Shaping a nanobody to fit an immunity 8 family protein

A methionine sits in a loop of our target, an immunity 8 family protein from Betaproteobacteria, offering a binder both a greasy side chain and a backbone to hydrogen bond with. The surrounding site takes in a strand, parts of helices and a second, polar loop. Every structure here, and every verdict on whether binding goes up or down, is a computer prediction that no experiment has checked.

The target sequence: MRAQLKEMYSLQIPEMLKDFRPEASRNFGISIRLMIGPEGADQSESFDILVCTPTWIQDRLREEGCIWGRHMLITQEYDYKLILQSLSAYISSCTGKDWDEVANKVARIAAWEFEDYRPLN

The starting nanobody (VHH): EVQLQASGGGLVQAGGSLRLSCAASGRVSSILLMAWFRQAPGKEREFVTAISLEIGYTSYTDSVKGRFTISRDNAKNTVYLEMNSLKPEDTAVYYCATAGHGRNMRSLDPDEAKYWGQGTQVTVSS

A model of the two together, with the target as the first chain:
């Protein structure tokens, strides 16, 4: 079984990500939702990743003191082709015997909607 | 405020081919999926195929796999349905629609569609 990217979008951006042009290409942080499911089936589940720049991170640290560094893709500037290529390459490398094994591999880079479901903070 | 215009229907003999078009206008930048549905006389509207506009992932109902191909032209805000090896049971009014993201693209419920185009008739004679 192999992971396949089926949809990619951001709730913060009203246009398609390929058309998005941030005001500052070297200072942005956007949450991208990845709809990923088994190759050969149409079902998918959501995995969220923060795509951001070092300057954006620095600005957040000034405001918040610290931030958790999980599920980030850190890029020098907004480059749609690089972002898509990087995400697609990792996702397509995620294989396993069943969906849980595959989804746990995807969860190494993006927050899976079913990751560690428990009554926690 | 999305308008969809479906076209390209007609009468063909079994084994023939048709190409449908669905042109989108208005607030097209917010469309994530475009889909084709069809409705035969006396039957409910059913899902045929969909395409993700960002990624290009395509899904098909089983009865059309290998015969129908959905594609997109982002410059024209248009999707196409290439229908080959047509059968009399493909006779229906074909509708294009927009949909938001979903967990299952293969069997989108018509109630999940946001905007609908006018239908275009496809008739396949035996």
């Amino acid at each position: 079984m192999r992971a396949q990217l089926k949809e990619m979008y951001s709730l913060q951006i009203p246009e398609m990500l390929k058309d998005f042009r941030p005001e500052a290409s070297r200072n942005f942080g956007i949450s991208i939702r990845l709809m990923i499911g088994p190759e050969g089936a149409d079902q998918s589940e959501s995995f969220d990743i923060l795509v951001c720049t070092p300057t954006w991170i620095q600005d957040r640290l000034r405001e918040e003191g610290c931030i958790w560094g999980r599920h980030m893709l850190i890029t020098q500037e907004y480059d749609y082709k690089l972002i898509l290529q990087s995400l697609s390459a990792y996702i397509s490398s995620c294989t396993g015997k069943d969906w849980d094994e595959v989804a746990n591999k995807v969860a190494r880079i993006a927050a899976w909607e079913f990751e560690d479901y428990r009554p926690l903070n | 405020e999305v308008q969809l215009q479906a076209s390209g229907g007609g009468l063909v003999q079994a084994g023939g081919s048709l190409r449908l078009s669905c042109a989108a206008s208005g607030r097209v930048s917010s469309i994530l999926l475009m889909a084709w549905f069809r409705q035969a006389p006396g039957k409910e509207r059913e899902f045929v195929t969909a395409i993700s506009l960002e990624i290009g992932y395509t899904s098909y109902t089983d009865s059309v796999k290998g015969r129908f191909t959905i594609s997109r032209d982002n410059a024209k805000n248009t999707v196409y349905l290439e229908m080959n090896s047509l059968k009399p049971e493909d006779t229906a009014v074909y509708y294009c629609a927009t949909a938001g993201h979903g967990r299952n693209m293969r069997s989108l419920d018509p109630d999940e569609a946001k905007y609908w185009g006018q239908g275009t008739q496809v008739t396949v004679s035996s």

Numbering runs straight along each chain, with no antibody scheme, and all mutations are in the binder. At the start, S29 in the binder's first binding loop, CDR1, pairs its backbone with that of the methionine, target M16. In CDR2, E54 hydrogen bonds to target Y80 and the backbone of L17 and K18, while I55 lies along the target's strand from L5 to M8. CDR3 reaches target E7, Y9 and D42. This nanobody is the current lead until a design scores above it.

The first design changes R to G at position 103, in CDR3, and scores far below the current lead. The arginine has no lasting contact with the target, and the mutant cannot be placed reliably, so contacts do not explain the drop. Glycine may leave the loop too flexible.

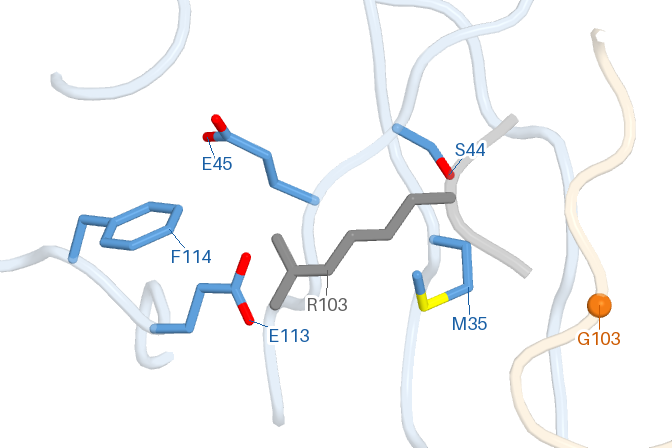
R to G at position 103, laid onto the earlier design's pose, with the old side chain in gray, the new residue in orange and target M35, S44, E45, E113 and F114 in blue. These views use one predicted model apiece and draw its polar contacts as dashes; the text counts only contacts that most of the models share.

Pairing Y to T at position 57 with M to I at position 105 also scores far below the current lead. In CDR2, Y57 rests against target Q4 and K6 and hydrogen bonds to D42 and the backbone of A41. In CDR3, M105 only grazes target E7 and D42. No dependable complex emerges, and the two effects cannot be separated.

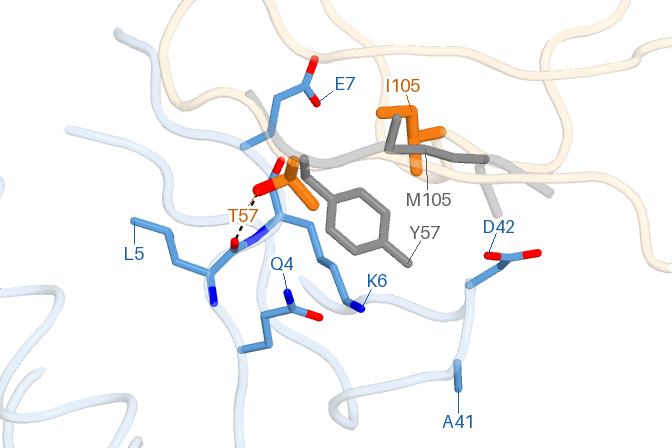
Y to T at position 57 and M to I at position 105, with target Q4, K6, E7, A41 and D42.

Next come S to D at position 30, L to V at position 33 and Y to G at position 57, which together score far below the current lead. In CDR1, S30 brushes target P14 and L33 leans on target E7. The mutant's placement is uncertain. Glycine removes the side chain at 57, and the aspartate might be repelled by target E15, but neither cause is isolated.

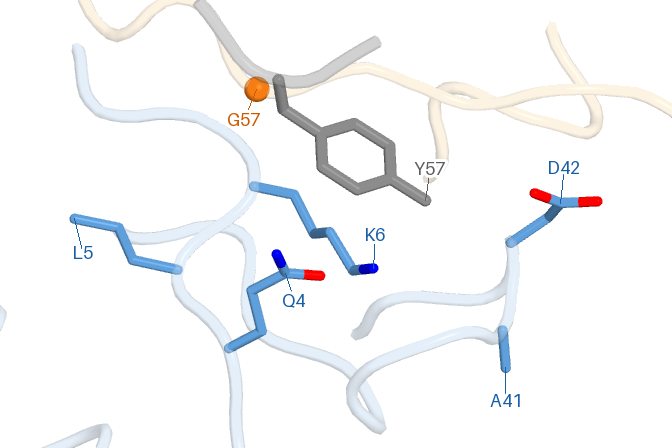
Y to G at position 57, with target Q4, L5, K6, A41 and D42.

With L to H at position 32 and L to I at position 33, the design scores above the current lead, and both mutations are kept. Where L32 lies against target Y9, H32 hydrogen bonds to the backbone of target P14 and presses on M16. Binder I33 keeps only a light touch on target E7. Histidine, a flat ring with polar nitrogens, plausibly suits this loop, though it is not tested alone.

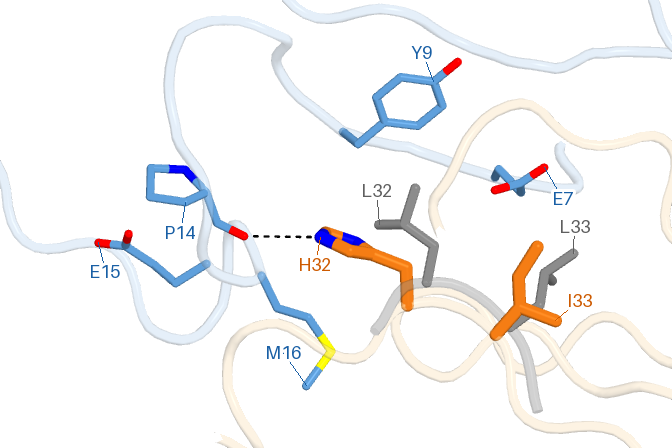
L to H at position 32 and L to I at position 33, with target E7, Y9, P14 and M16.

A design with H to L at position 32 and Y to G at position 57 scores far below the current lead. It has no trustworthy pose, but leucine's side chain cannot make the hydrogen bond to target P14, and glycine has nothing to lay against target Q4 and K6. Either loss could matter.

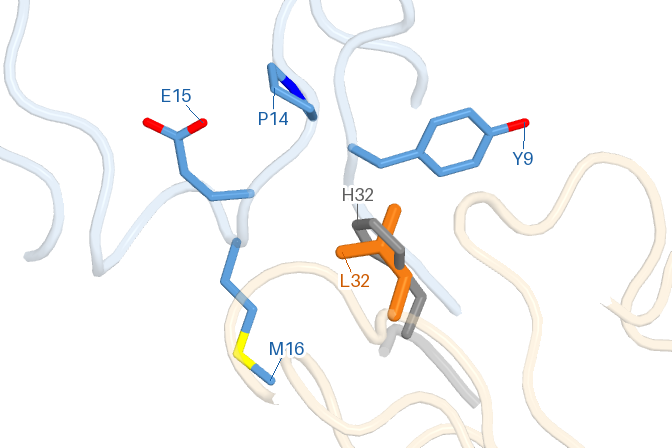
H to L at position 32, with target Y9, P14, E15 and M16.

Changing R to F at position 106, in CDR3, scores above the current lead and is carried forward. The arginine forms a salt bridge with target D42, whereas phenylalanine spreads across target K6, D42, Q43 and S44. This wider packing seems to outweigh losing both the salt bridge and the backbone hydrogen bond from binder G102 to target E7. Even polar residues have carbon surfaces for a ring to rest on.

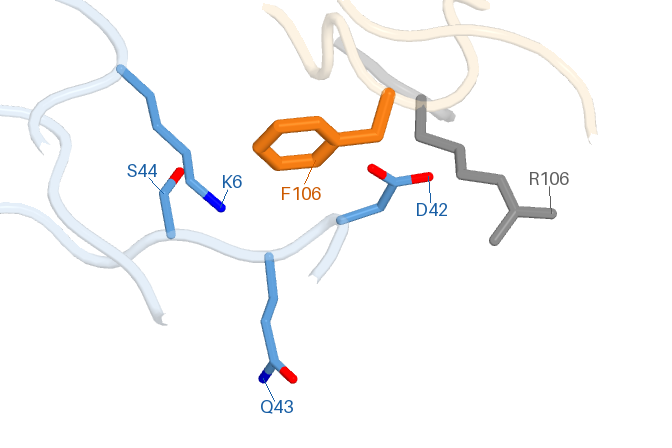
R to F at position 106, with target K6, D42, Q43 and S44.

The next design combines S to I at position 30, S to N at position 52 and Y to T at position 57. It scores above the current lead and takes its place. Two faint serine contacts become firmer, as I30 settles against target P14 and E15 and N52 hydrogen bonds to target E7. T57 gives up target Q4 but bonds to the backbone of K6.

Elsewhere, binder R27 gains a salt bridge with target E15 and binder H101 a hydrogen bond to the backbone of target S10, while binder E54 loses touch with target M8. The credit belongs to the group. T57 also appears in an earlier losing design, so the accompanying residues evidently matter.

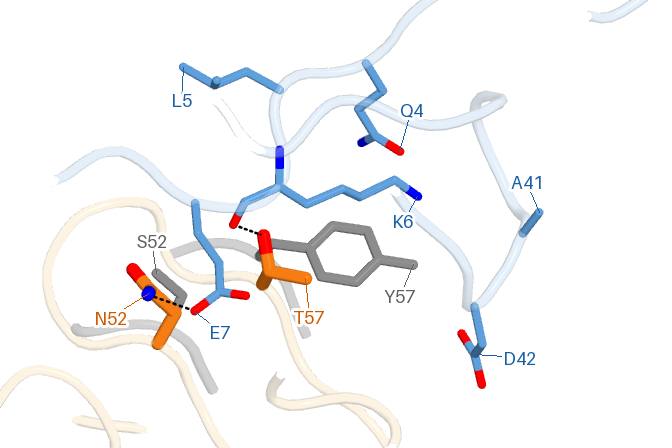
Y to T at position 57 and S to N at position 52, with target Q4, K6, E7, A41 and D42.

Together, S to T at position 29, I to A at position 30, I to S at position 55 and F to E at position 106 score far below the current lead. No reliable pose is found. Likely costs include shrinking the isoleucines that cover the target's methionine loop and strand, and putting a negative charge beside target D42.

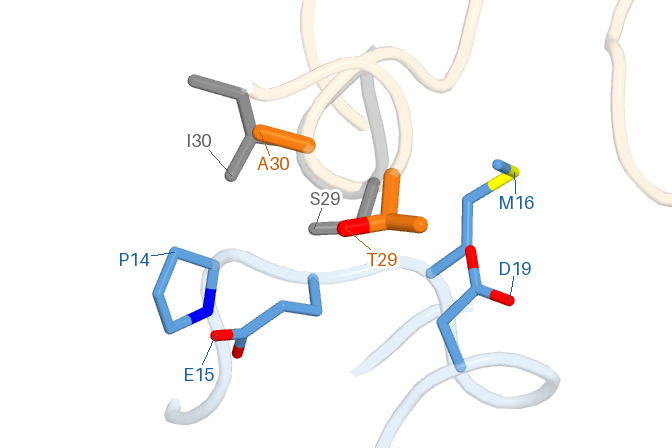
S to T at position 29 and I to A at position 30, laid onto the earlier design's pose, with target P14, E15, M16 and D19.

On its own, F to G at position 106 scores below the current lead. The ring's contacts with target K6, D42 and Q43 dwindle to a slight touch on D42. Binder N52 lets go of target E7, and a salt bridge from framework residue K65 to target D42 disappears. New hydrogen bonds, from binder S59 to target D42 and binder G102 to target E7, apparently do not make up the difference.

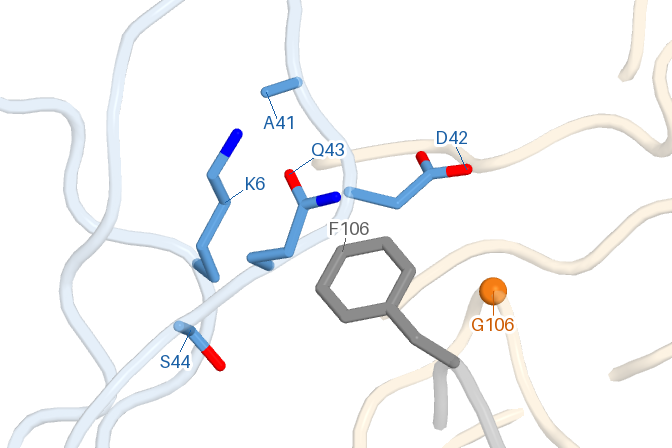
F to G at position 106, with target K6, D42, Q43 and S44.

Another design carries R to N at position 27, S to K at position 29, T to I at position 57 and N to S at position 104. It scores far below the current lead. N27 loses the salt bridge to target E15, and I57 touches target Q4 and K6 without threonine's hydrogen bond. K29 keeps the backbone pairing with target M16 but leaves D19, and S104 only skims target D42. Binder N52 and K65 lose their bonds too, so the drop may reflect several polar links breaking at once.

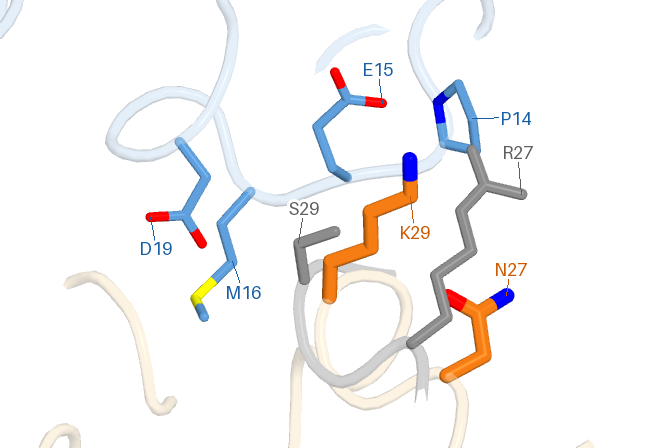
S to K at position 29 and R to N at position 27, with target P14, E15, M16 and D19.

In CDR3, H to A at position 101, M to I at position 105, D to S at position 111 and K to D at position 114 jointly score above the current lead, and all are kept. A101 retains target Y9 but gives up histidine's packing against target L11 and P14 and its hydrogen bonds to the backbone of S10 and I13. I105 stays against target E7 and adds a backbone hydrogen bond to it, and binder F106 regains contact with target S44.

Positions 111 and 114 make no stable contact before or after. The loop may sit better as a whole, but the contacts alone do not clearly explain the gain.

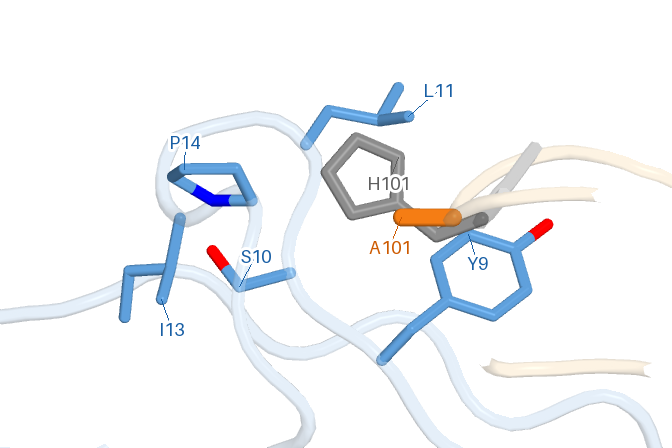
H to A at position 101, with target Y9, S10, L11, I13 and P14.

Introducing N to S at position 52, N to S at position 104 and F to S at position 106 gives a design that scores far below the current lead. S52 still hydrogen bonds to target E7, but S104 loses its faint contacts, S106 hardly reaches target D42, and binder I105 comes away from target E7. Losing the ring is a likely contributor, given the glycine result at 106.

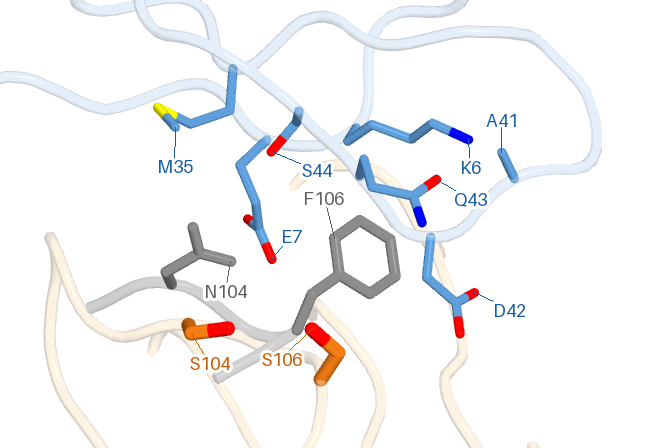
F to S at position 106 and N to S at position 104, with target K6, E7, M35, D42, Q43 and S44.

The single mutation F to R at position 106 scores far below the current lead. Arginine touches target D42 and bonds to its backbone, but leaves target K6, Q43 and S44. Binder N52 and I105 also lose their hydrogen bonds to target E7, suggesting that phenylalanine helps seat other parts of the interface.

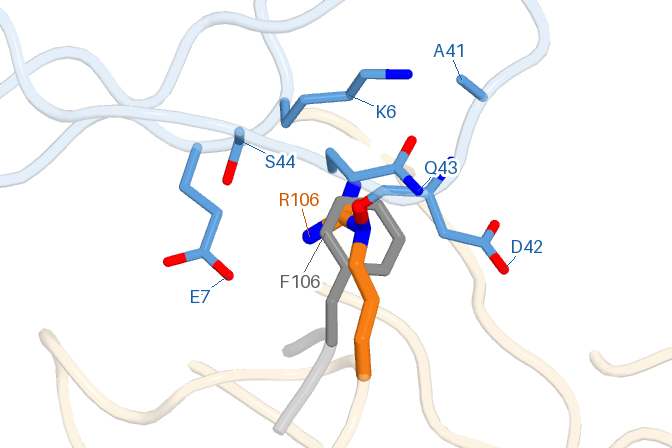
F to R at position 106, with target K6, E7, D42, Q43 and S44.

When G to N at position 102 joins F to Y at position 106, the design scores far below the current lead. N102 makes fuller contact with target Y9 and L11, and Y106 hydrogen bonds to target K6 while keeping the ring's contacts apart from target S44. These changes do not account for so large a fall. The loop may need glycine's flexibility, or the added polar groups may be costly to bury.

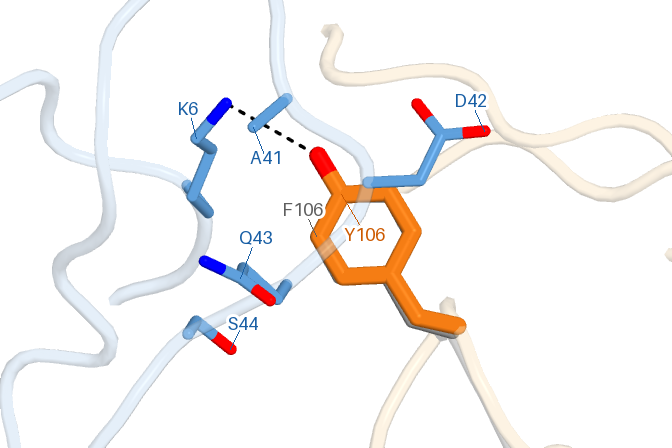
F to Y at position 106, with target K6, D42, Q43 and S44.

Combining R to K at position 27, S to G at position 29 and N to S at position 104 scores below the current lead. Lysine keeps the charge but not the salt bridge to target E15. G29 preserves the backbone bond to target M16 while losing E15 and D19, and S104 only grazes target E7. Binder I105 also loses its bond to target E7, and F106 its contact with target S44. Reduced contact around target E15 is one plausible cause.

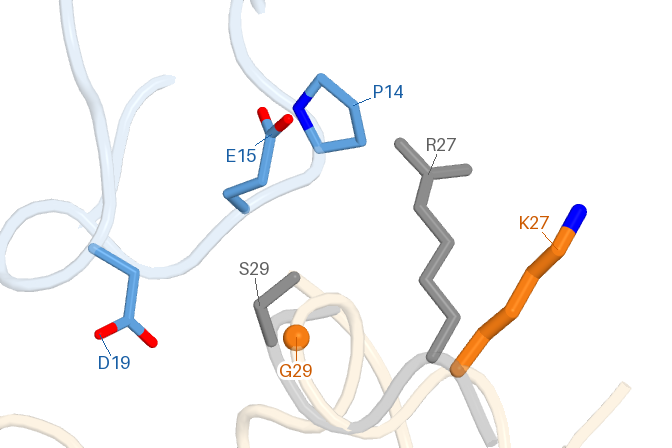
S to G at position 29 and R to K at position 27, with target P14, E15 and D19.

Swapping I to L at position 55 scores about level with the current lead, which stays in place. Leucine keeps target L5 and E7 and trades K6 and M8 for L84, while binder N52 and L53 lose some packing. The position seems to accept either of these similarly sized hydrophobic side chains.

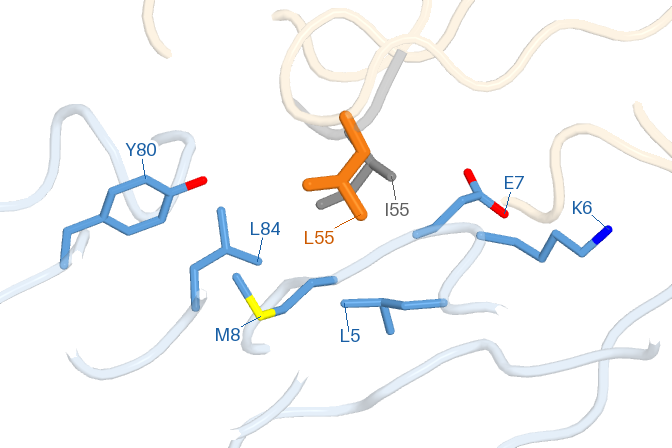
I to L at position 55, with target L5, K6, E7, M8 and L84.

The best design overall is the one made by the mutations at positions 101, 105, 111 and 114. It scores far above the start, has a confidently predicted interface, and differs from the start by I30, H32, I33, N52, T57, A101, I105, F106, S111 and D114.

Its sequence: EVQLQASGGGLVQAGGSLRLSCAASGRVSIIHIMAWFRQAPGKEREFVTAINLEIGTTSYTDSVKGRFTISRDNAKNTVYLEMNSLKPEDTAVYYCATAGAGRNIFSLDPSEADYWGQGTQVTVSS

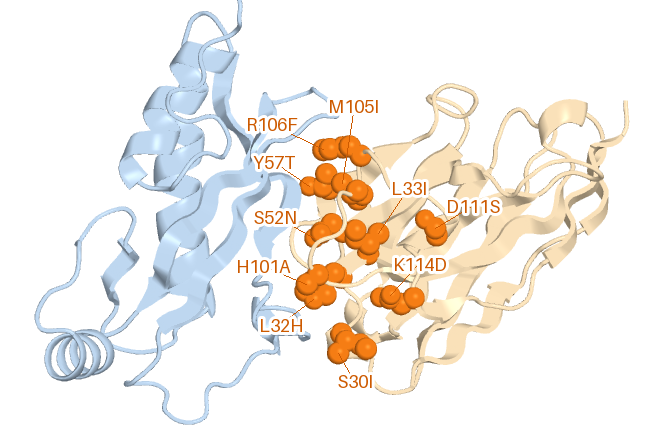
The whole final complex, with the target in pale blue, the binder in pale orange and the side chains that differ from the start as orange spheres.

The predictions most clearly favor phenylalanine at binder position 106, lying across target K6 and D42 to S44, with framework K65 pairing with target D42. At the target's methionine loop, they favor arginine at 27 to meet E15, serine at 29 with its backbone paired to M16, a hydrophobic side chain at 30 against P14, and histidine at 32 to bond to that proline's backbone. Along the target's strand, they favor hydrogen bonds from binder N52, T57 and the backbone of I105, with isoleucine or leucine at 55. Except at 55 and 106, these preferences rest on grouped mutations. Binder L53 and E54 also carry part of the modelled interface but are never varied.

The predictions argue against glycine or arginine at 106 and glycine at 103, even though R103 shows no stable contact. More tentatively, they argue against other polar residues at 106, glycine at 57, asparagine at 102 and giving up the salt bridge to target E15.